Interviewer: What surface of the target does this nanobody cover?

Designer: It covers a largely hydrophobic patch on a GIY-YIG domain-containing protein from Alphaproteobacteria, where the N-terminal segment, a strand and the C-terminal tail meet. All structures and binding effects here are predicted, not measured.

Interviewer: Numbering runs sequentially along each chain, with no antibody scheme.

The target is: MSRRFPFIAVYMMSSRPGGPLYTGVTADLNRRIYEHQSGLADGFTRKYNCKMLVWYEMHDLMGAAIQREKRIKKYPRRWKVNLIEAMNPEWRDLSETLWHN

The starting binder is: QLQLVESGGGLVQPGGSLRLSCEASGFISRINFTGWYRQAPGKQRELVAFIDILGITQYADSVKGRFTISRDNAKNTVYLQMNSLRPEDTAIYYCAARTLVGFSWIAYWGKGTPVTVSS

What happens with leucine in place of the binder's Arg98, in CDR3?

Designer: Predicted affinity rises sharply, and the substitution is kept. Arginine lies against target Phe5 and Met58; leucine retains Phe5, while binder Asn32 gains a hydrogen bond to the target's His100 backbone. A compact hydrocarbon probably suits this greasy patch better than a charge.

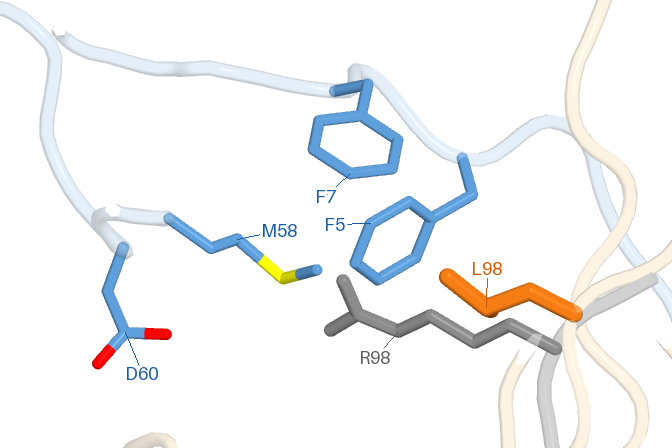
Leucine in place of Arg98, near target Phe5, Phe7 and Met58, with the old side chain gray, the new orange and target residues blue. Throughout, dashed lines are the polar contacts of just the one model drawn; some don't hold up in repeat predictions, and the text doesn't count them.

Interviewer: What about asparagine in place of that Leu98, with leucine in place of Tyr108, also in CDR3?

Designer: This candidate ranks worse. The binder sits differently, with asparagine leaving target Phe5 to hydrogen-bond with the Met58 backbone, and position 108 losing target Ser2. Either change could be responsible.

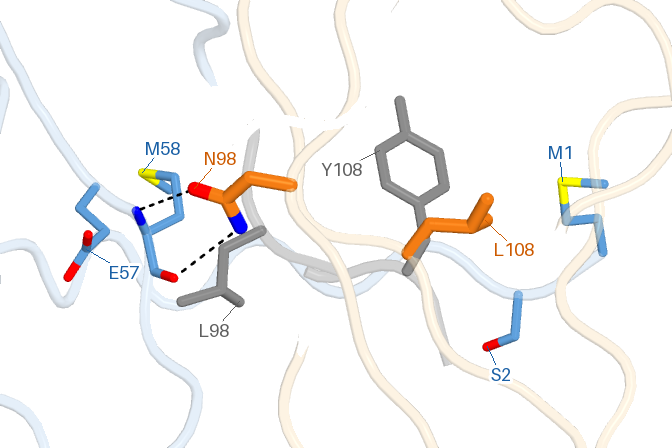
Asparagine in place of Leu98 and leucine in place of Tyr108, near target Ser2 and Met58, with the old binder overlaid on the new pose.

Interviewer: And arginine in place of Ile53 in CDR2, with glutamate in place of Ile106 in CDR3?

Designer: The pair outperforms the best design so far in silico, and both carry forward. Ile53 rests on target Thr97 and His100, whereas arginine hydrogen-bonds to the His100 backbone and reaches Asn101. Glutamate keeps its predecessor's contact with target Arg3. Both charges plausibly complement their surroundings, the target's C-terminus and an arginine, but their contributions cannot be separated.

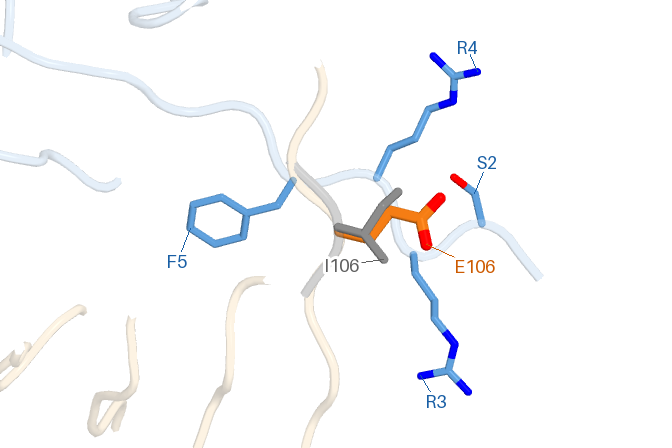
Glutamate in place of Ile106, near target Arg3 and Arg4.

Interviewer: How do isoleucine in place of Ser104 and phenylalanine in place of Trp105 fare in CDR3?

Designer: Predicted affinity is essentially unchanged, so neither is adopted. Isoleucine adds contact with target Arg4. Phenylalanine preserves the backbone pairing with target Phe5 and the packing against Phe7, Asn30 and Leu98, but lacks tryptophan's hydrogen bond to Asn30. Gains and losses may cancel.

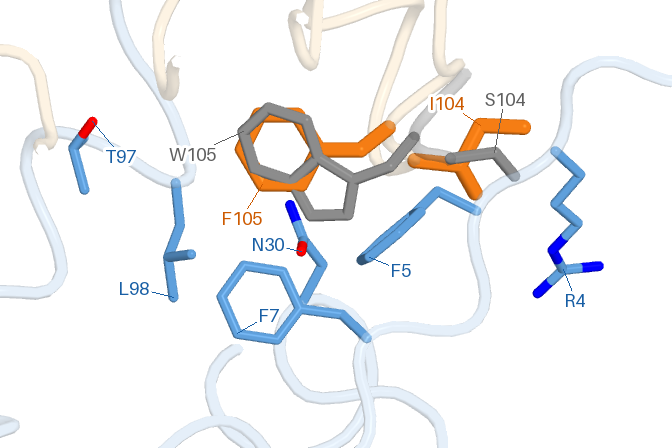
Isoleucine in place of Ser104 and phenylalanine in place of Trp105, near target Arg4, Phe7 and Asn30.

Interviewer: Suppose isoleucine in place of Ser104 comes with isoleucine in place of Leu98.

Designer: That is computed to be unfavorable. Position 104 again reaches target Arg4, but position 98, where leucine now touches both target Phe5 and Phe7, keeps only Phe5.

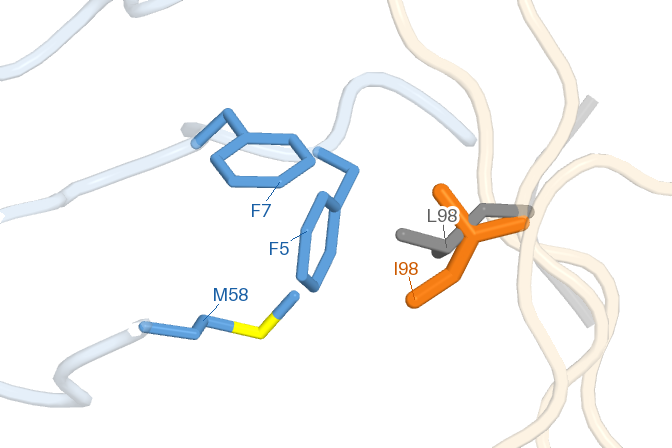
Isoleucine in place of Leu98, near target Phe5 and Phe7.

Interviewer: What of glutamate in place of Arg53, with phenylalanine in place of Tyr108?

Designer: It ranks far worse. No reliable binding arrangement emerges, so the new contacts are unknown. Reversing the charge beside the target's C-terminal Asn101 may cause repulsion, though removing tyrosine's hydroxyl near target Arg3 could also matter.

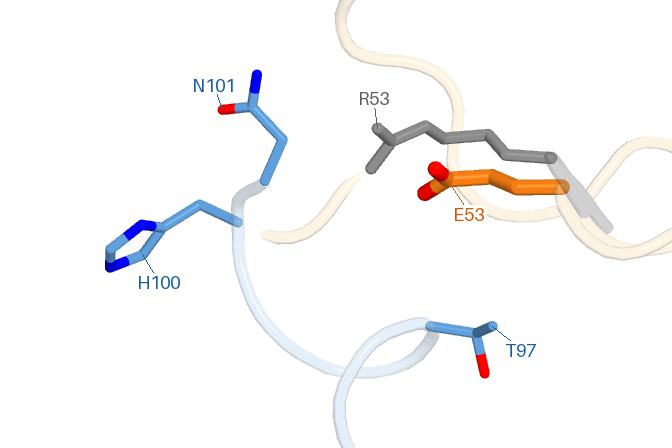
Glutamate in place of Arg53, near target His100 and Asn101.

Interviewer: And isoleucine in place of Leu98 alone?

Designer: Predicted affinity falls. Contact with target Phe7 again disappears, and new hydrogen bonds elsewhere, to target Tyr56 and Asn30, do not compensate. Shape apparently matters as well as hydrophobicity, since isoleucine branches closer to the backbone than leucine.

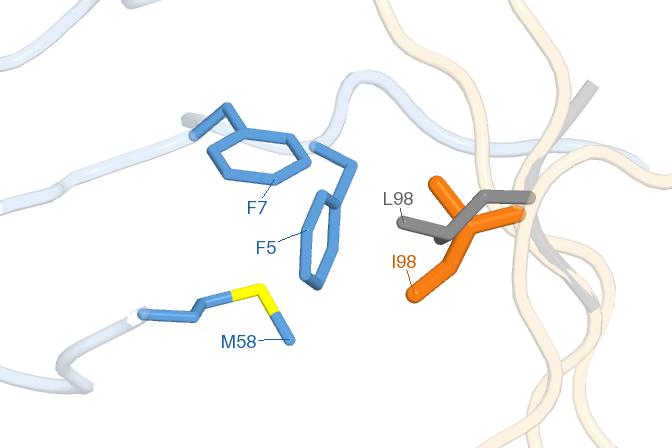
Isoleucine in place of Leu98, beside target Phe5, Phe7 and Met58.

Interviewer: What comes of glycine in place of Leu100 and glutamate in place of Ala107, both in CDR3?

Designer: The candidate underperforms badly in silico. Leucine's packing against target Trp99 is gone, and glycine only grazes His100. Glutamate touches target Arg3 and Phe5 but loses alanine's backbone pairing with Arg3. The loop probably loses support at both places.

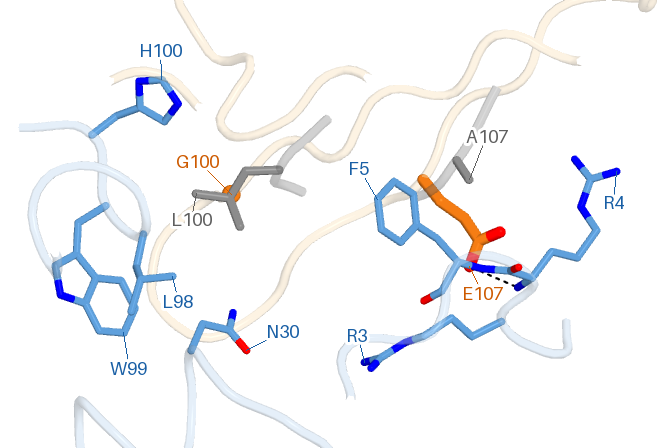
Glycine in place of Leu100 and glutamate in place of Ala107, near target Arg3, Phe5 and Trp99.

Interviewer: How about leucine in place of Asn32 in CDR1, with tyrosine in place of Leu98?

Designer: Predicted affinity falls steeply, and the binder cannot be placed with confidence. Leucine's side chain cannot reproduce asparagine's hydrogen bonds to the target backbone at Thr97 and His100, and tyrosine may be too bulky beside target Phe5 and Phe7.

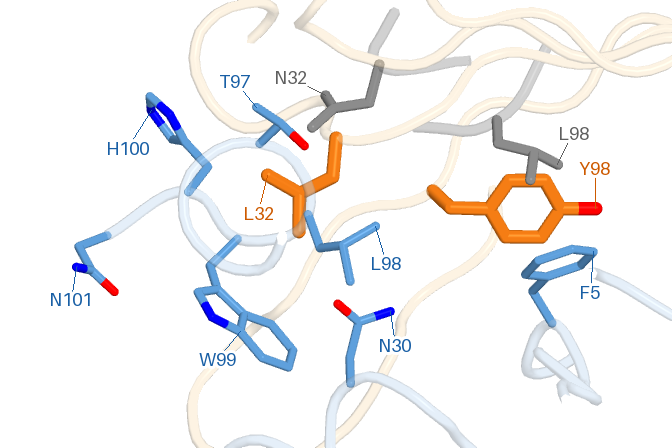
Leucine in place of Asn32 and tyrosine in place of Leu98, near target Phe5, Thr97 and His100.

Interviewer: And phenylalanine in place of Asn32, with proline in place of Arg53?

Designer: This is computed to be strongly unfavorable. Both positions give up hydrogen bonds to the backbone of the target's tail. Phenylalanine leans on target Leu98, while proline only brushes that residue and Thr97. Nonpolar contact seems a poor replacement here.

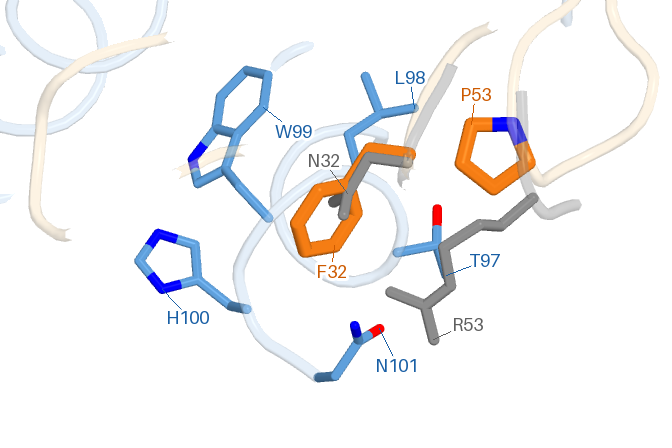
Phenylalanine in place of Asn32 and proline in place of Arg53, near target Thr97, Leu98 and His100.

Interviewer: What about threonine in place of Asn32, with serine in place of Tyr108?

Designer: It ranks worse. Threonine touches target Thr97 without asparagine's hydrogen bonds, perhaps because it is shorter, and serine loses the contact with target Arg3. Binder Trp105 also loses its hydrogen bond to target Asn30.

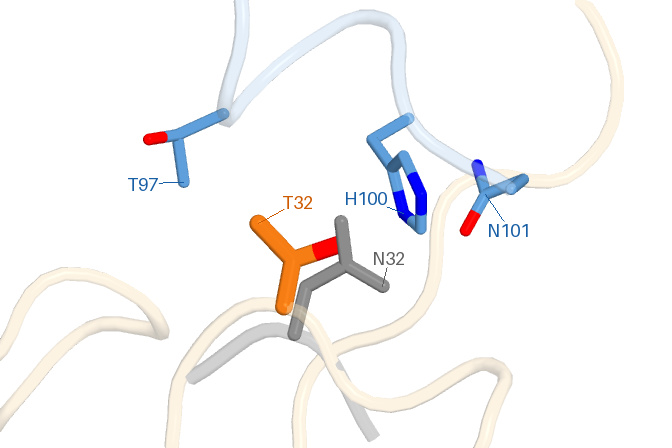
Threonine in place of Asn32, near target Thr97 and His100.

Interviewer: What comes of threonine in place of Arg30 in CDR1, with histidine in place of Asp52 in CDR2?

Designer: Predicted affinity rises, making this the best design so far. Position 30 only skims target Asn101 either way. Aspartate by now hardly reaches target Tyr56 and Thr97, whereas histidine sits against Thr97 and hydrogen-bonds to its backbone. Binder Arg53 also gains a bond to the target's Asn101 backbone. The contacts point toward histidine, but no candidate tests it alone.

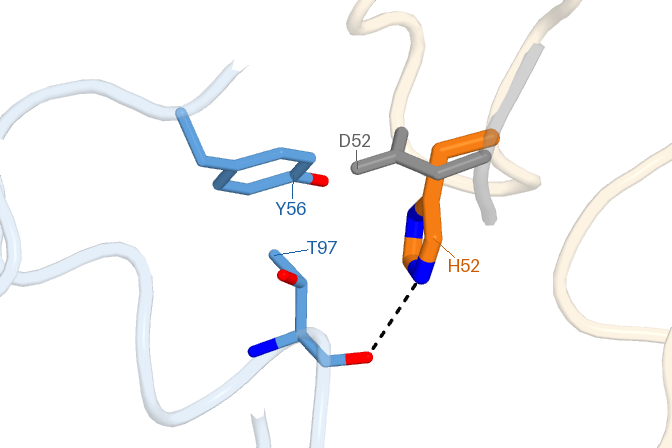
Histidine in place of Asp52, near target Tyr56 and Thr97.

Interviewer: And phenylalanine in place of Trp105, with tyrosine in place of Ala107?

Designer: That ranks far worse, with no dependable model of the complex. Both original residues pair with the target's backbone, at Phe5 and Arg3. Since phenylalanine is tolerated in an earlier candidate, crowding by tyrosine against target Phe5 is the likelier cause, though unproven.

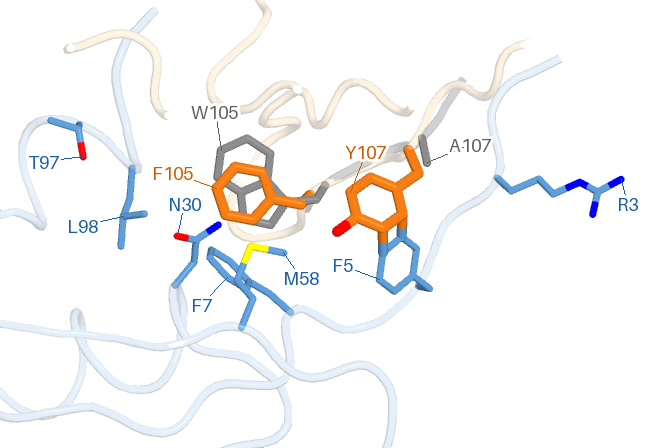
Phenylalanine in place of Trp105 and tyrosine in place of Ala107, near target Arg3, Phe5 and Phe7.

Interviewer: How do glutamine in place of Glu106 and glutamate in place of Tyr108 fare?

Designer: They underperform by a wide margin in silico. Glutamine keeps target Arg3 and bonds to the Arg4 backbone, while glutamate leaves Arg3 to bond with the backbone of Met1 and Ser2. Binder Arg53 loses its bond to target Asn101. The contacts do not readily explain so large a drop, though bonds to a flexible chain end may be worth little.

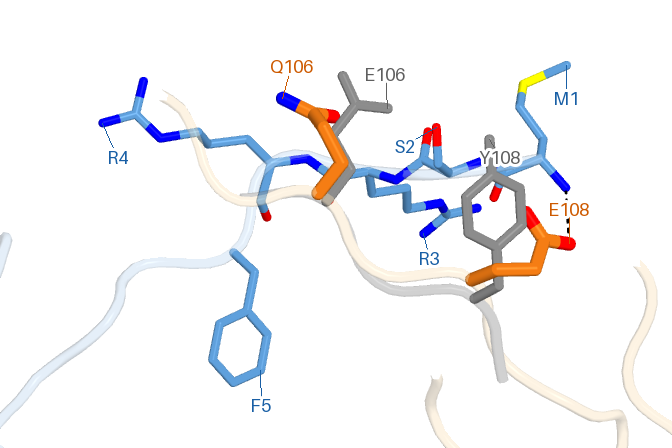
Glutamine in place of Glu106 and glutamate in place of Tyr108, near target Met1, Ser2, Arg3 and Arg4.

Interviewer: What about alanine in place of Thr57 in CDR2, with glycine in place of Leu100?

Designer: Predicted affinity falls a long way. Position 57 loses a faint contact with target Met87, and position 100 again loses target Trp99. The binder shifts, and its Asn32 no longer bonds to target His100. Both glycine candidates fare poorly, which suggests leucine matters, although each carries another substitution.

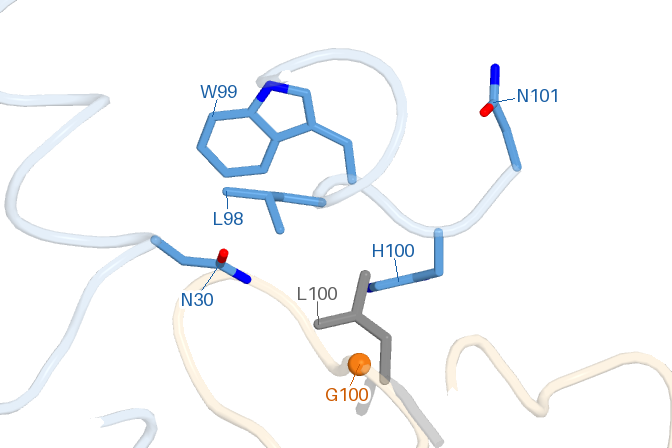
Glycine in place of Leu100, near target Trp99 and His100.

Interviewer: And alanine in place of Ser29 in CDR1, with phenylalanine in place of Tyr108?

Designer: The pair is computed to be unfavorable. Alanine loses a marginal contact with target Asn101, and the ring at 108 moves from target Arg3 to Met1 and Ser2. Tyrosine's hydroxyl may help position that ring.

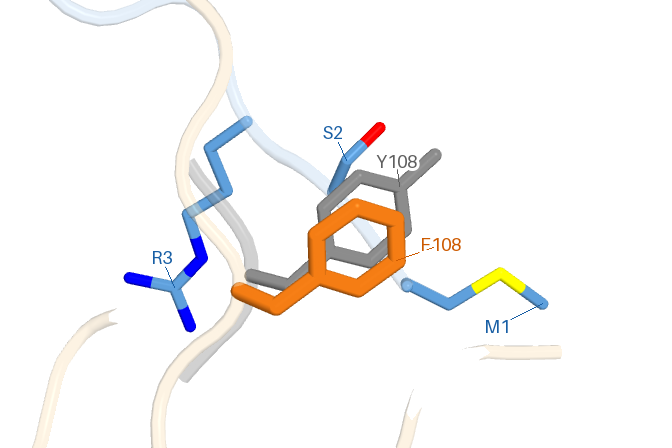
Phenylalanine in place of Tyr108, near target Met1, Ser2 and Arg3.

Interviewer: Which design is best overall?

Designer: The one combining Thr30, His52, Arg53, Leu98 and Glu106. It ranks far better than the start, and its interface is confidently predicted.

Its sequence is: QLQLVESGGGLVQPGGSLRLSCEASGFISTINFTGWYRQAPGKQRELVAFIHRLGITQYADSVKGRFTISRDNAKNTVYLQMNSLRPEDTAIYYCAALTLVGFSWEAYWGKGTPVTVSS

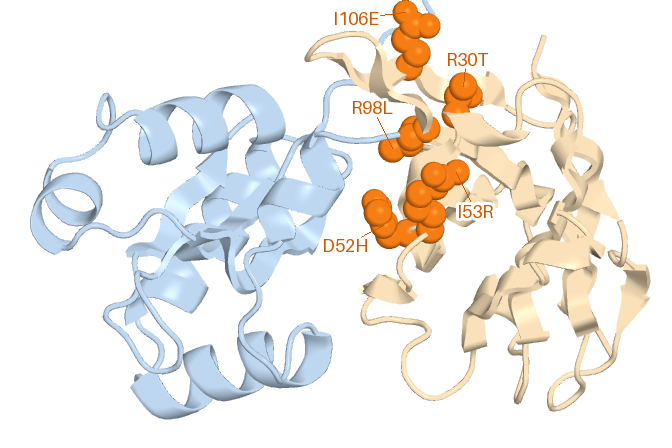
The final complex, with the target pale blue, the binder pale orange and side chains that differ from the start as orange spheres.

Interviewer: So what does this target want from a binder?

Designer: The predictions favor a hydrophobic center, with binder Leu98 against target Phe5, the clearest single gain, and binder Phe33 and Phe50 covering target Phe7, Tyr56 and Met58. In CDR3 they favor an aromatic residue at 105 and a small alanine at 107, both pairing with the target's N-terminal backbone, plus Glu106 and Tyr108 beside target Arg3 and Leu100 against target Trp99. The backbone of the target's tail appears to want hydrogen-bond donors, supplied by binder Asn32, His52 and Arg53.

They disfavor arginine or isoleucine at binder position 98. With less certainty, because the substitutions come in pairs, they also argue against nonpolar residues at 32, glutamate or proline at 53, glycine at 100, larger side chains at 107 and replacing Tyr108.